# Fitting a minibinder to a sigma factor surface

How does a small helical protein hold on to a surface where greasy side chains lie among charged groups and exposed backbone? It has to cover the nonpolar atoms without leaving polar ones stranded. Our target is an Actinomycetes protein containing an RNA polymerase sigma factor 70 region 4 type 2 domain.

The target: MLESMTPAERVAFILHDVFCHPFAEVAEIVGRTPAACRQLASSARRRVRAAQPSATPAAQPARVVRDFKRAWEAKDIAALIRLLDPDATATGDGGGLAVTFSRPIEGGEQIAHAWAELAHRRTDDMALLERTVNGQPGLVAEQDGAVVTVFAFQVTGDRIKHIWVIRNPEKLRTWTTGAGAP

The starting binder, 69 residues long: SRLRELADELNRLIEELREKFGEEYGDQFQKLVDSAKKKAPHISPEEKLKLMIEAARSYIDILAERANQ

Co-folded model of the target and the binder:
Amino acid sequence: MLESMTPAERVAFILHDVFCHPFAEVAEIVGRTPAACRQLASSARRRVRAAQPSATPAAQPARVVRDFKRAWEAKDIAALIRLLDPDATATGDGGGLAVTFSRPIEGGEQIAHAWAELAHRRTDDMALLERTVNGQPGLVAEQDGAVVTVFAFQVTGDRIKHIWVIRNPEKLRTWTTGAGAP
Amino acid sequence: SRLRELADELNRLIEELREKFGEEYGDQFQKLVDSAKKKAPHISPEEKLKLMIEAARSYIDILAERANQ
Repeated sequence: MLESMTPAERVAFILHDVFCHPFAEVAEIVGRTPAACRQLASSARRRVRAAQPSATPAAQPARVVRDFKRAWEAKDIAALIRLLDPDATATGDGGGLAVTFSRPIEGGEQIAHAWAELAHRRTDDMALLERTVNGQPGLVAEQDGAVVTVFAFQVTGDRIKHIWVIRNPEKLRTWTTGAGAP
Repeated sequence: SRLRELADELNRLIEELREKFGEEYGDQFQKLVDSAKKKAPHISPEEKLKLMIEAARSYIDILAERANQ
């Protein structure tokens, strides 16, 4: 996967997408402008996407969510980055009562790092389950038989554009009773 | 051990940067390696080393290409 990239694409991807160096710093290393480094990283992401087999169009969103779950469980940062749109965003809703990130996470690579960090802290008794959320494929985290988080996804094409992380106790109430999502 | 082998390989690449292109290139890259230890704590030490080895090899290729121009 990294082997299909040019050296400049590889450095830009590793330093920016994986290790979160700003493009200005990457530019100093690569000897290019920051805009060129953004294009190098974008090209690297396209090469990674092209190597990924696609599901049929009818099954695409469910497959993307399933692949995301698997990459997340495996703590596979490169796979997570591949599944996320480079401009993807994630928002959390704790309803003021549950712990969640206070600002939206902007960028696919930033989301991938945040989710890999969550996987690092995951307890042995938490399970991720594929469920229908708002009529679309989504994920539910259960701990001790109770739903503690619901994940809704906006999938466009073969990439995730937005993740809603719902930890708001009032919204989770319908999931905890087994009433199903709206 | 596997971690020692990877660390030794990364150190060899940093020394190659110093020898072929100058002390400042190796020092600069060593700072990136030190930063990676502190960043992305959810990535295992083994995976961090593998990624930094790939980055070092690629950086050597970039610098070698410039020297030939």

Every structure and outcome here is computed, and none has been confirmed by experiment.

## K to I at position 39, K to H at position 48

Our first candidate, K to I at 39 with K to H at 48, is predicted to destabilize the complex severely. Beforehand, the binder's loop residue K39 grazes target F19, C20 and H21, while K48 in helix 3 rests on F19. Afterward, no reliable binding arrangement emerges, so we cannot tell which substitution does the damage. We keep the starting design.

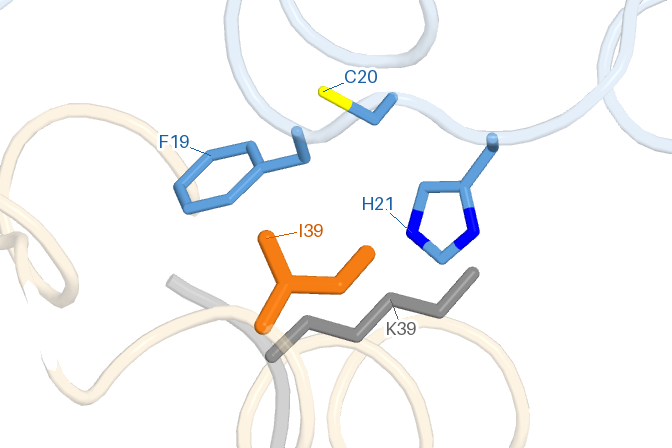
K to I at binder position 39 beside target F19, C20 and H21, with the old side chain gray, the new one orange and the target blue. Here and below, any dashes link polar atoms that lie close in one sampled model; only those that persist from model to model count as bonds in the text.

## I to L at position 62

Changing I to L at 62, in helix 3, is predicted to destabilize the complex. Isoleucine lies against target P7, A8 and V11; leucine keeps A8 and trades the others for V30. Elsewhere some contacts form, but binder L51 leaves target I14 and binder S58 stops packing against target R10. Moving the side chain's branch may disturb how the helix sits, and we discard the change.

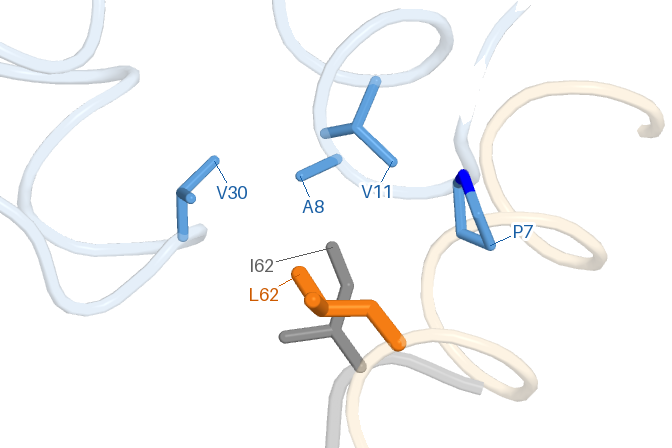
I to L at position 62, with target P7, A8, V11 and V30.

## L to F at position 32, K to R at position 39

Together, L to F at 32 and K to R at 39 are predicted to stabilize the complex. In helix 2, F32 keeps leucine's contacts with target L15, H21 and I29 and adds E25. R39 now lies against target F19 and H21 and hydrogen-bonds to the backbone of F19 and C20. A broader ring and arginine's extra hydrogen-bond donors could both help. The pair becomes the best design so far.

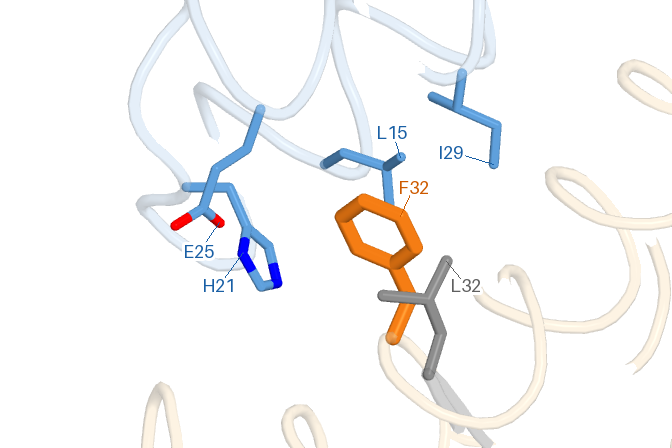
L to F at position 32, with target L15, H21, E25 and I29.

## Y to L at position 59

Next comes Y to L at 59, also predicted to stabilize the complex. Both side chains touch target I29 from helix 3, but the binder shifts, bringing its Q28 against I29 and its A40 against target F19. The smaller side chain perhaps lets it settle more comfortably. We carry L59 forward.

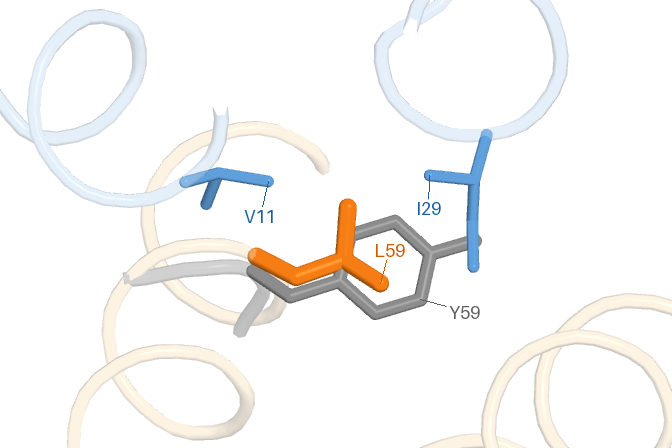
Y to L at position 59, with target V11 and I29.

## Y to E at position 25, S to Y at position 58

With Y to E at 25 and S to Y at 58, the prediction is a sharply destabilized complex. Position 25, in helix 2, only brushes target I29 either way. In helix 3, Y58 keeps serine's contact with target P7 and a hydrogen bond to R10, and adds packing against R10 and V11. But the binder moves, losing the R39 hydrogen bond and A40 contact with target F19, and the L51 contact with target I14. The ring may pry the interface apart, though the new charge could also matter. Neither substitution stays.

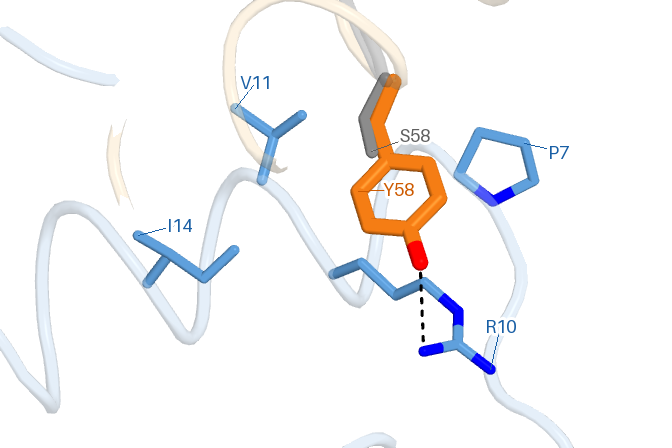
S to Y at position 58, with target P7, R10, V11 and I14 and the old binder overlaid on the new pose.

## Q to R at position 28, F to N at position 32

Q to R at 28 plus F to N at 32 is predicted to destabilize the complex greatly. Where glutamine rests on target I29, arginine only skims E28 and I29. N32 gains a hydrogen bond to target H21 but gives up L15 and E25, and the binder shifts. One polar bond is probably poor payment for the lost nonpolar cover, although the two effects are entangled. We drop both.

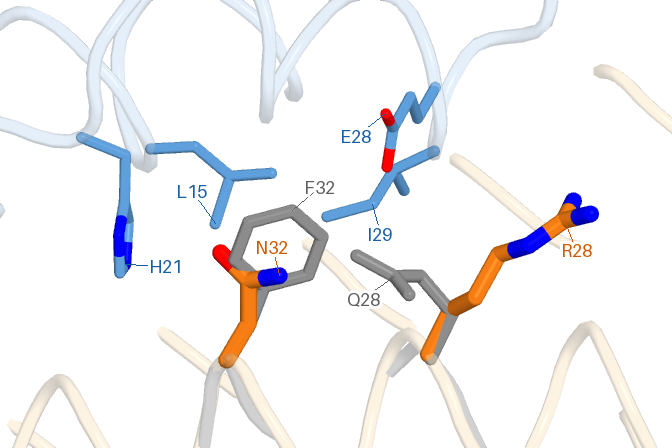
F to N at position 32 and Q to R at position 28, with target L15, H21, E28 and I29 and the old binder overlaid on the new pose.

## Q to L at position 28, L to Y at position 51

The candidate combining Q to L at 28 and L to Y at 51 is predicted to stabilize the complex. L28 packs against target E28 as well as I29. In helix 3, Y51 retains leucine's partners, target I14 and F19, and extends to L2 and V18. Both plausibly bury more nonpolar surface, so they share the credit in what is now the best design so far.

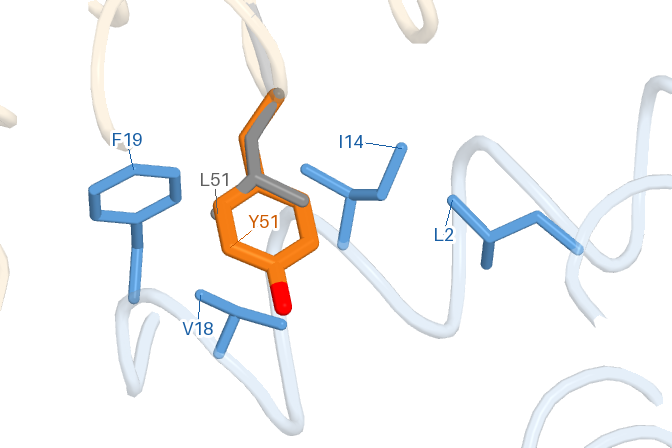
L to Y at position 51, with target L2, I14, V18 and F19 and the old binder overlaid on the new pose.

## A to F at position 55, S to A at position 58

Predicted destabilization follows from A to F at 55 with S to A at 58, both in helix 3. A55 touches only target I14, whereas F55 also reaches V11, L15 and I29. A58 packs against target P7 and R10 but lacks serine's hydrogen bond to R10. Binder F29, M52 and E54 stop packing against target I29, L15 and R10, respectively. Either crowding or the missing bond could be responsible, and we set the pair aside.

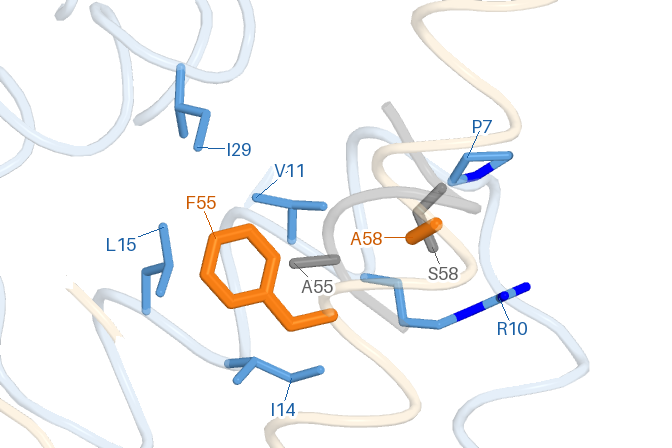
A to F at position 55 and S to A at position 58, with target P7, R10, V11, I14, L15 and I29.

## A to F at position 55

By itself, A to F at 55 is still predicted to destabilize the complex. The ring makes the same contacts, and the same neighbors lose theirs, even with S58 present. It seems to win its place at their expense, so alanine remains.

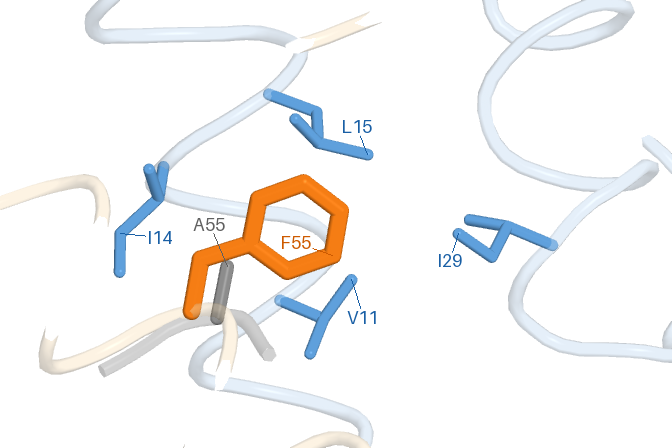
A to F at position 55, with target V11, I14, L15 and I29.

## I to M at position 62

I to M at 62 leaves predicted stability essentially unchanged. Methionine keeps target A8 and exchanges P7 for V30. Leucine reaches those same partners in the earlier design and fares worse, so these contacts alone do not explain the outcomes. We retain isoleucine.

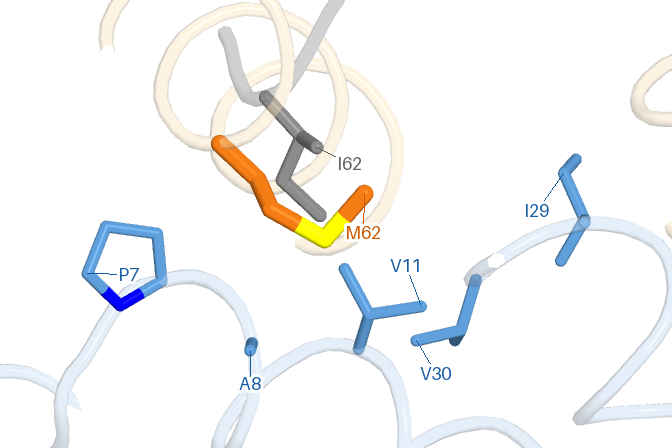
I to M at position 62, with target P7, A8, V11, I29 and V30.

## I to L at position 43

In the loop, I to L at 43 is predicted neither to stabilize nor to destabilize the complex. Isoleucine grazes target V18, while leucine rests on F19, and binder H42 picks up target K75. These additions bring no evident benefit, so I43 stays.

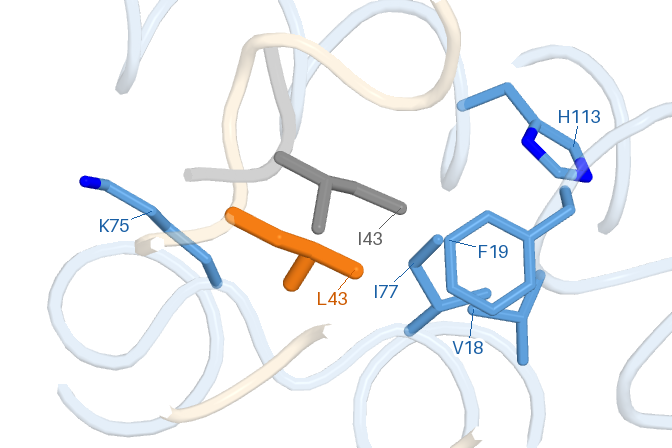
I to L at position 43, with target V18, F19, K75, I77 and H113.

## I to T at position 14, L to W at position 59

A large destabilization is predicted for I to T at 14 with L to W at 59. Binder position 14, in helix 1, has no lasting target contact either way. W59 keeps target I29 and hydrogen-bonds to its backbone, but binder F29 loses that same partner. Excess bulk would fit the earlier gain on replacing tyrosine, though threonine might also weaken the binder's fold. We keep neither.

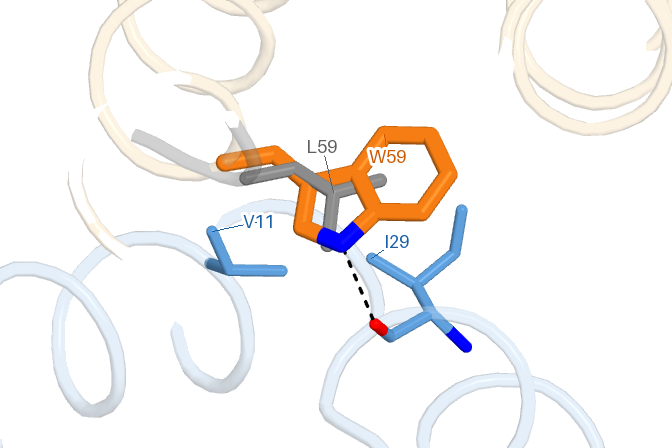
L to W at position 59, with target V11 and I29.

## I to L at position 43, E to A at position 54

Pairing I to L at 43 with E to A at 54 makes little difference to predicted stability. L43 again meets target F19. In helix 3, E54 packs against target R10 and I14 and forms a salt bridge with R10; alanine only brushes them and L2. Since L43 alone is neutral, the salt bridge appears dispensable, perhaps because water competes for the charges. The best design so far stands.

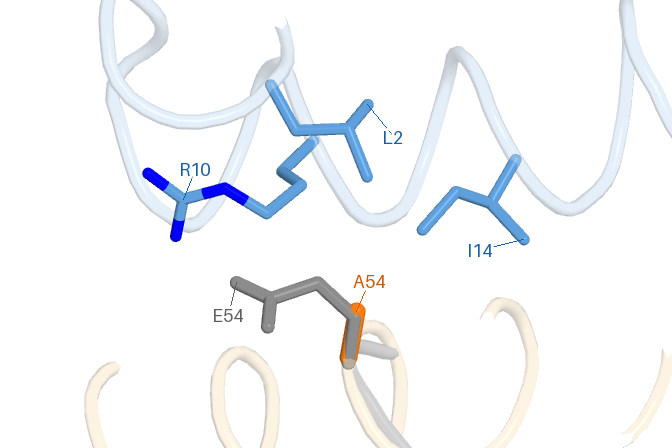
E to A at position 54, with target L2, R10 and I14.

## R to H at position 39

The substitution R to H at 39 is predicted to destabilize the complex. Histidine still touches target F19, but loses H21 and the hydrogen bonds to the F19 and C20 backbone. It is probably too short to replace arginine, which we keep.

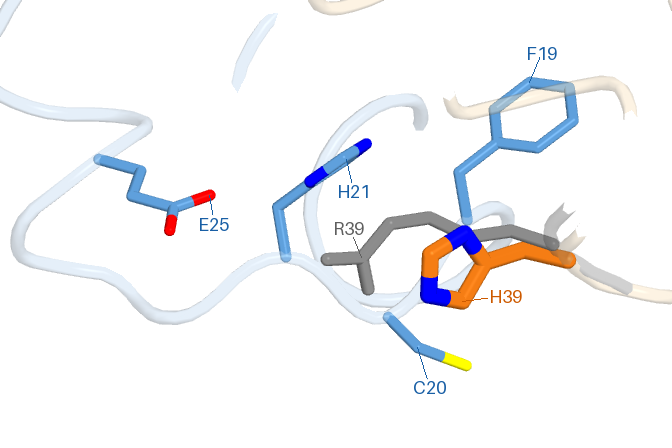
R to H at position 39, with target F19, C20, H21 and E25.

## E to V at position 47, A to F at position 55

For E to V at 47 with A to F at 55, the complex is predicted to be less stable. Position 47, in helix 3, makes no persistent target contact with either residue. F55 again spreads from target I14 to V11, L15 and I29 while binder F29, M52 and E54 lose packing. This mirrors F55 alone, and both changes are dropped.

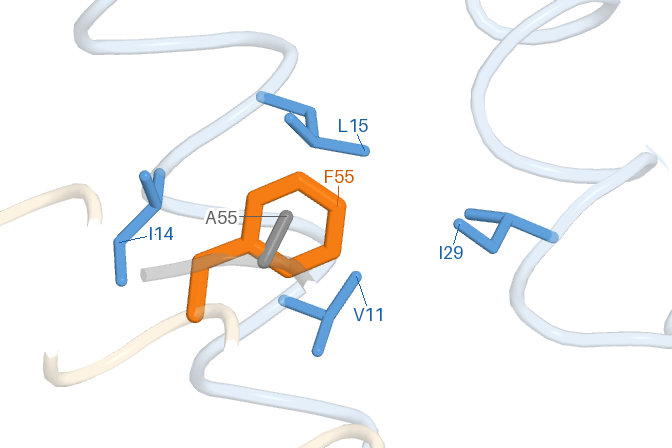
A to F at position 55, with target V11, I14, L15 and I29.

## What this target wants

The best design overall carries L28, F32, R39, Y51 and L59. It has a confidently modelled interface and is predicted to form a far more stable complex than the starting binder.

Its sequence: SRLRELADELNRLIEELREKFGEEYGDLFQKFVDSAKKRAPHISPEEKLKYMIEAARSLIDILAERANQ

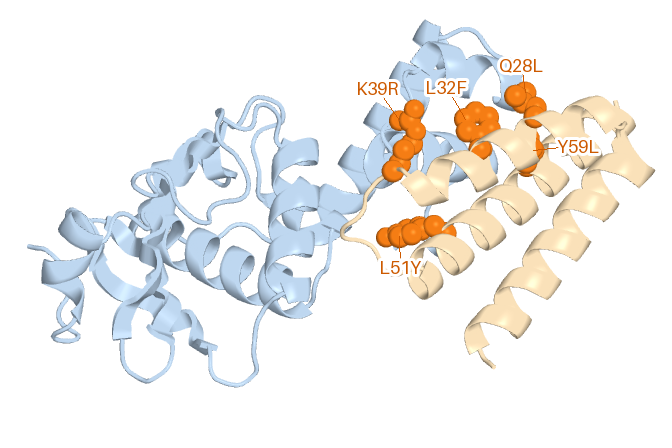
The final complex, with the target pale blue, the binder pale orange and side chains that differ from the start as orange spheres.

The predictions favor nonpolar cover over target I14, L15, F19 and I29. On the binder, that means leucine at 28 and 59 and aromatic rings at 32 and 51, although only L59 is isolated as a gain. They also favor arginine at 39, long enough to hydrogen-bond to the target's loop backbone. Isoleucine or methionine serves at 62, while positions 43 and 54 tolerate the changes tried.

Position 55 is best kept small, and serine is the safer choice at 58. Avoid histidine at 39 and leucine at 62, and be wary of a small polar residue at 32 or big rings at 58 and 59. In these models, added bulk tends to pay off only when the neighbors keep their hold on the target.